# Designing a minibinder for a SelB C-terminal domain-containing protein

The target is a SelB C-terminal domain-containing protein from Methylobacterium.

Target sequence: MLNILTTFIGNLWAEFDPARNESEAARRLEQVFRRAGLSPPDEAEAIGRDVRRREALTYLVGAGTVIRAVDRVQRRAVLFHREAVATAKSRLIDAFPTARTAETGFLAREAGATLGISRKFSIPLLEHLDATGFTRRAGDRRVIVALEPGRAVPDAG

Starting binder sequence: PSLEELLEMVEDISPDIRALMERLAKKNPKANNVIEILENLKQAPDEEKPAMFLPIAFQVIKFVRDNIEMLDQEEIEIFMDLGNRMLAFKRAYQ

Every structure and binding outcome here is computed, and none has been measured.

1. The starting binder is the first template, the running best on which edits are made. In its helix 4, M80 rests on target F8, while K90 forms a salt bridge and a backbone hydrogen bond with target E15. What do M80Y and K90E do? The modelled interaction gets weaker, so the template stays. Y80 adds a hydrogen bond to the backbone of target L5, but E90 puts negative charge beside E15, and that repulsion is the likelier cause.

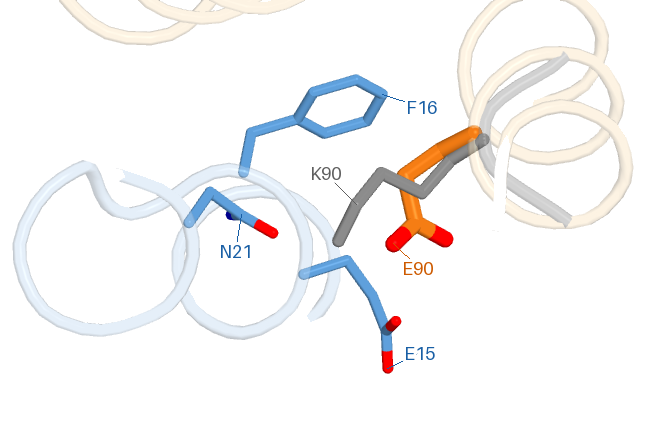
K90E near target E15, F16 and N21, with the old binder laid onto the new pose, the old side chain gray, the new one orange and target residues blue. Throughout, dashed lines are the polar contacts of just the one model drawn; only those that persist from model to model count as bonds in the text.

2. In helix 3, I61 touches target L12, W13 and F16, and I68 touches target L2, L5 and I9. What follows from I61V and I68P? The modelled interaction holds steady, and neither edit is kept. V61 loses F16, and P68 only grazes L2 and L5, so those contacts may be individually dispensable.

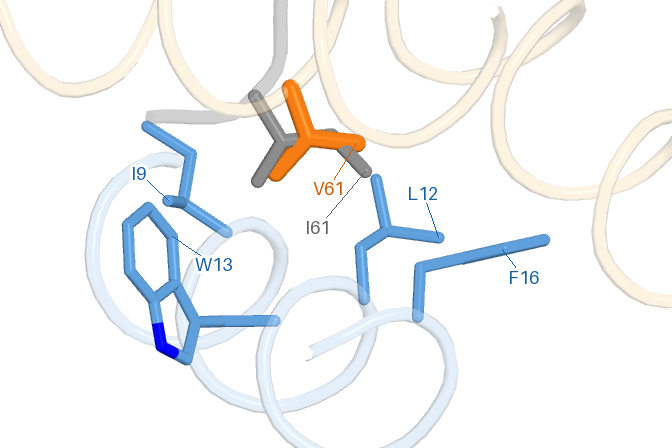
I61V with target I9, L12, W13 and F16.

3. R65 in helix 3 lies against target I9 and W13, and M80 against target F8. How do R65N and M80L fare? They leave the modelled interaction about the same and are dropped. Both new residues keep the old partners, suggesting that arginine's charge matters little on this nonpolar surface.

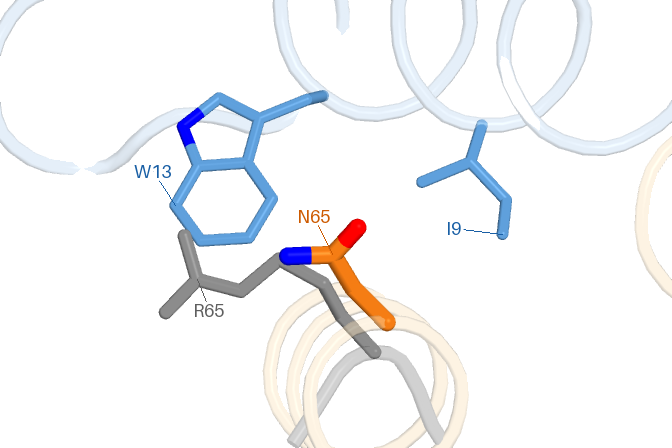
R65N with target I9 and W13.

4. I37 in helix 2 skims target G62, A63 and G64, while P55 in helix 3 sits on target Y59, G62 and A63. What happens with I37L and P55A? The modelled interaction gets stronger, and this design becomes the template. L37 settles onto A63 and A55 keeps proline's partners, although K90 loses its salt bridge. Leucine may fit more snugly, or alanine may steady the helix; the two effects cannot be separated.

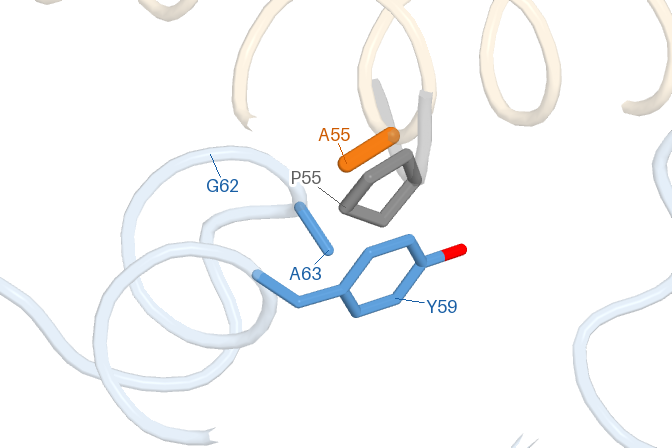
P55A with target Y59, G62 and A63.

5. K30 in helix 2 brushes target D155, and A55 faces target Y59, G62 and A63. What is the effect of K30E and A55V? The template stays, because the modelled interaction weakens. E30 has no lasting contact, V55 keeps the same neighbours, and binder E48 leaves target T58. Branched valine may crowd this close approach, though the charge reversal could also contribute.

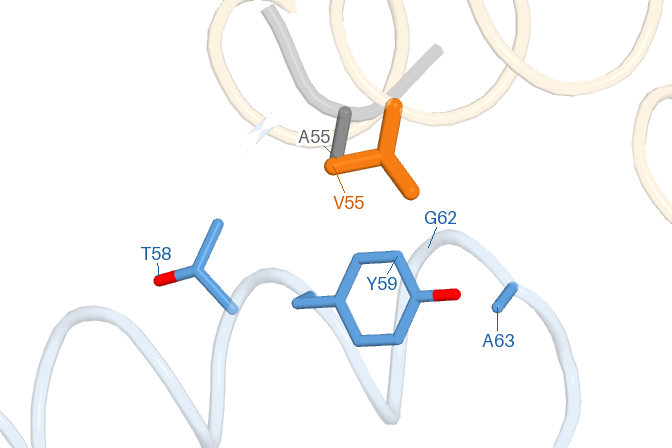
A55V with target T58, Y59, G62 and A63.

6. In helix 3, E48 touches target T58, and F58 spreads across target W13, F16, D17 and P18. Where do E48S and F58K lead? They give a much weaker modelled interaction and are discarded. S48 hardly reaches T58, while K58 keeps W13 and meets target Y59 but loses the rest. Replacing an aromatic ring with a charge in a largely hydrophobic patch is the probable cost.

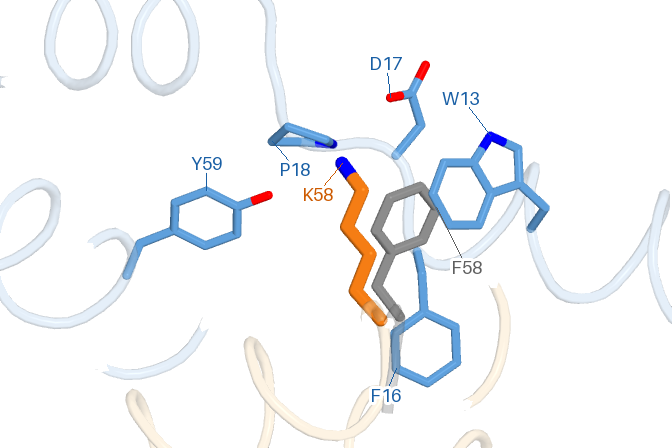
F58K with target W13, F16, D17, P18 and Y59.

7. A55 sits on target Y59, G62 and A63, and K90 touches target F16 and hydrogen-bonds to the backbone of target E15. What comes of A55N with K90E? The modelled interaction gets far weaker, and the template is unchanged. No reliable bound arrangement emerges, so new contacts cannot be read. Asparagine may be too large and polar here, and glutamate may repel E15, as suspected in round 1.

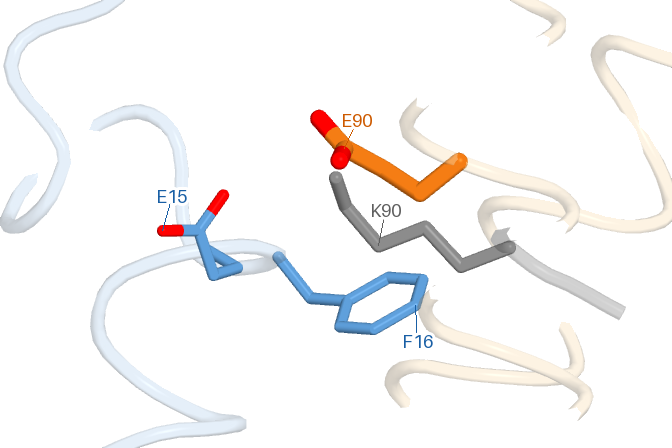
K90E with target E15 and F16.

8. In helix 4, Q73 touches target M1, and M80 touches target F8. Do Q73K and M80F shift anything? There is no real change in the modelled interaction, so neither is carried forward. K73 loses M1, while F80 extends to target I4 and L5. The effects could both be small, or they could cancel.

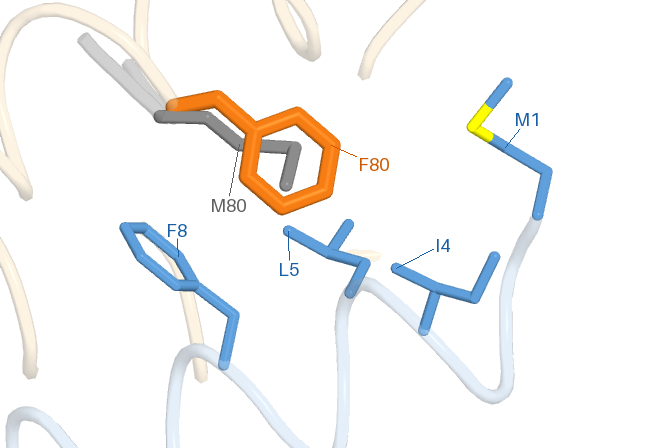
M80F with target M1, I4, L5 and F8.

9. F58 covers target W13, F16, D17 and P18, and N84 in helix 4 meets target F8. How does the binder respond to F58V and N84Y? Its modelled interaction gets weaker, and the pair is set aside. V58 loses D17, and Y84 finds no partner beyond F8. Together with round 6, this suggests that position 58 benefits from a broad ring, though neither round changes it alone.

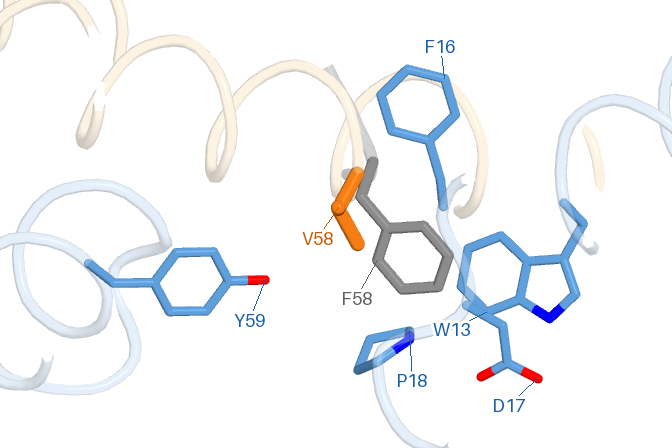
F58V with target W13, F16, D17, P18 and Y59.

10. M52 in helix 3 rests on target G62, and I76 in helix 4 on target M1 and L5. What do M52Y and I76K bring? The modelled interaction weakens sharply, leaving the template in place. Y52 adds target T58 and V61, while K76 retains only L5. The contacts alone do not explain so large a drop, but tyrosine may be too bulky, or lysine's charge may suit its nonpolar surroundings poorly.

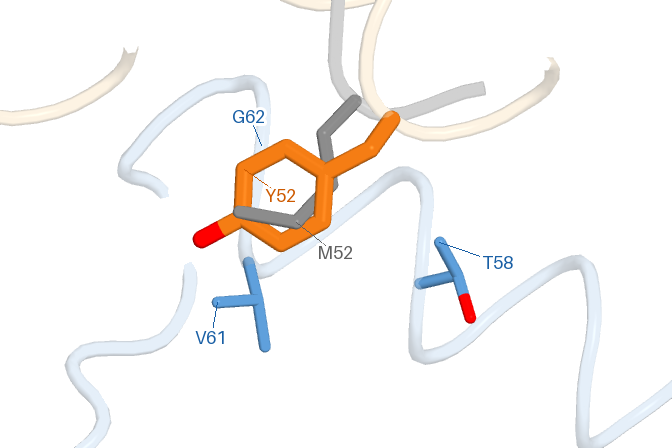
M52Y with target T58, V61 and G62.

11. Q59 in helix 3 lightly touches target A63, and G83 in helix 4 just reaches target F8 and L12. What results from Q59S and G83P? A far weaker modelled interaction rules the pair out. The complex cannot be placed with confidence. Proline lacks the backbone hydrogen that a helix needs, so it plausibly distorts helix 4, although Q59S may share the blame.

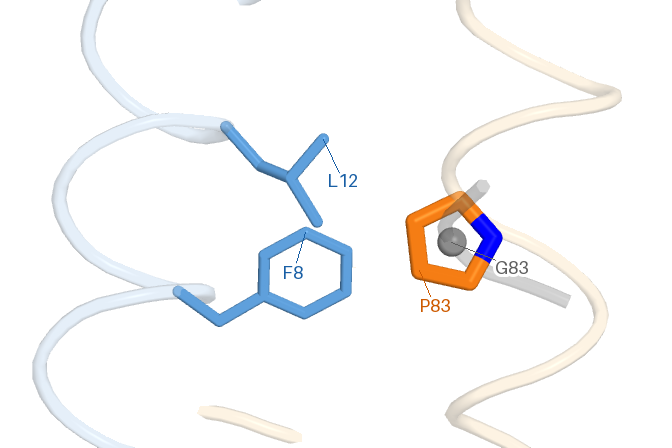
G83P with target F8 and L12.

12. A51 in helix 3 has only glancing contact with target T58 and Y59, and M80 rests on target F8. What do A51K and M80F do? The modelled interaction gets much stronger, and this design becomes the template. K51 lies along T58 and Y59 and forms salt bridges with target E22 and E55. F80 again adds target I4 and L5, and binder K90 gains a hydrogen bond to target N21. Since M80F brought no net gain in round 8, lysine's reach to the acidic pair is the likelier source, though it is never tried alone.

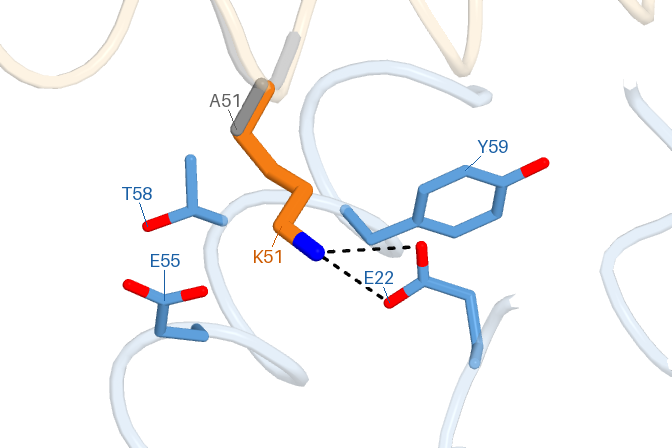
A51K with target E22, E55, T58 and Y59.

13. R65 lies on target I9 and W13, and I76 on target M1 and L5. How do R65H and I76L compare with the template? The modelled interaction is essentially level, and the template stands. H65 keeps both partners, so position 65 again looks tolerant. L76 loses M1, as K76 did, hinting that this lost contact was not the main trouble in round 10.

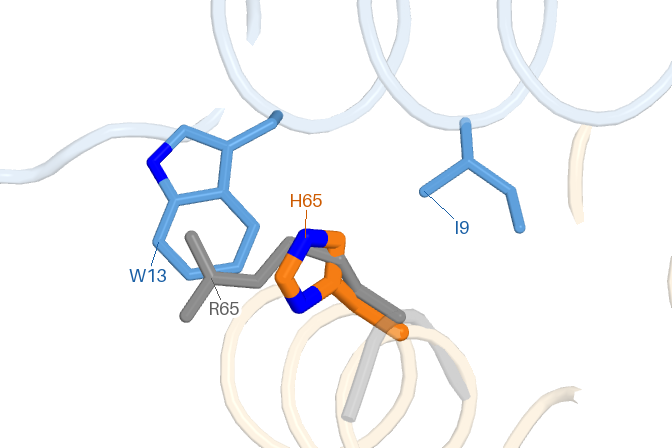
R65H with target I9 and W13.

14. In helix 4, F79 contacts target L5, F8, I9 and L12, and R91 forms a salt bridge with target E15. What follows F79Q and R91Q? Little changes in the modelled interaction, and the edits are not adopted. Q79 keeps only L5 and I9, Q91 leaves the target, and binder K51 loses target E55. New packing by binder V64 on I9 and binder I68 on target T6 may compensate.

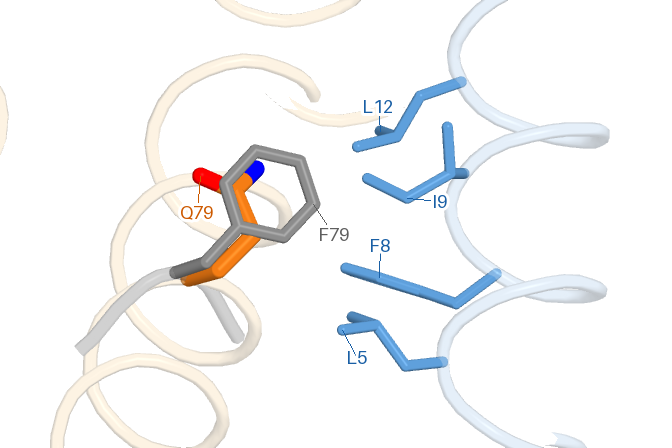
F79Q with target L5, F8, I9 and L12.

15. F79 covers target L5, F8, I9 and L12, and F80 covers target I4, L5 and F8. What happens with F79V and F80V? The modelled interaction stays about where it was, as does the template. V79 scarcely meets the target, and V80 keeps only F8. Binder V64 and I68 make the same new contacts as in round 14, so packing here may be shared among many residues.

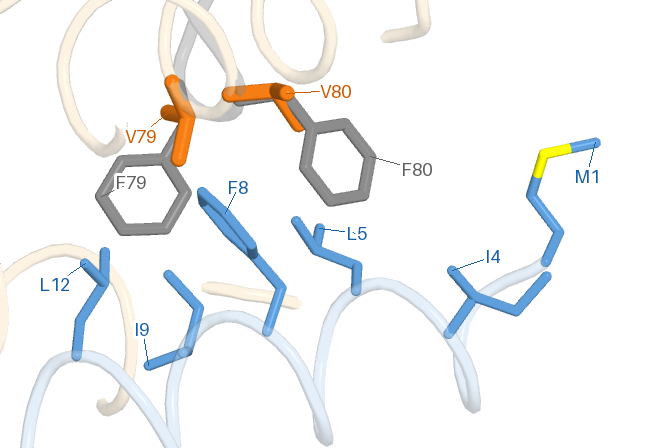
F79V and F80V with target M1, I4, L5, F8, I9 and L12.

The best design comes from round 12 and carries I37L, A51K, P55A and M80F. Its modelled interaction is far stronger than the starting binder's, and its interface is predicted with confidence.

Final binder sequence: PSLEELLEMVEDISPDIRALMERLAKKNPKANNVIELLENLKQAPDEEKPKMFLAIAFQVIKFVRDNIEMLDQEEIEIFFDLGNRMLAFKRAYQ

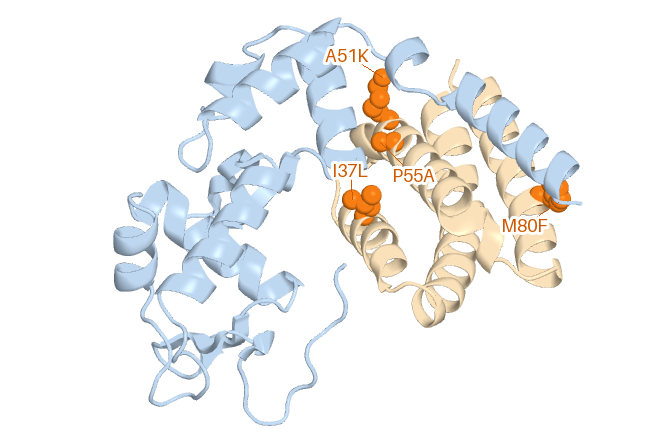
The final complex, with the target pale blue, the binder pale orange and the side chains that differ from the start as orange spheres.

The predictions favor a binder whose helices 3 and 4 cover the target's hydrophobic stretch from L5 to F16, with an aromatic ring at binder position 58 over target W13, F16 and P18. They also favor lysine at 51 to reach target E22 and E55, small alanine at 55 and leucine at 37 beside target A63, and lysine at 90 near target E15. Binder positions 61, 65, 68, 79 and 80 line the interface but accept the smaller side chains tried.

Because the edits come in pairs, the cautions are inferences too. The predictions argue against glutamate at 90, valine or lysine at 58, valine or asparagine at 55, tyrosine at 52 combined with lysine at 76, and proline in the middle of helix 4.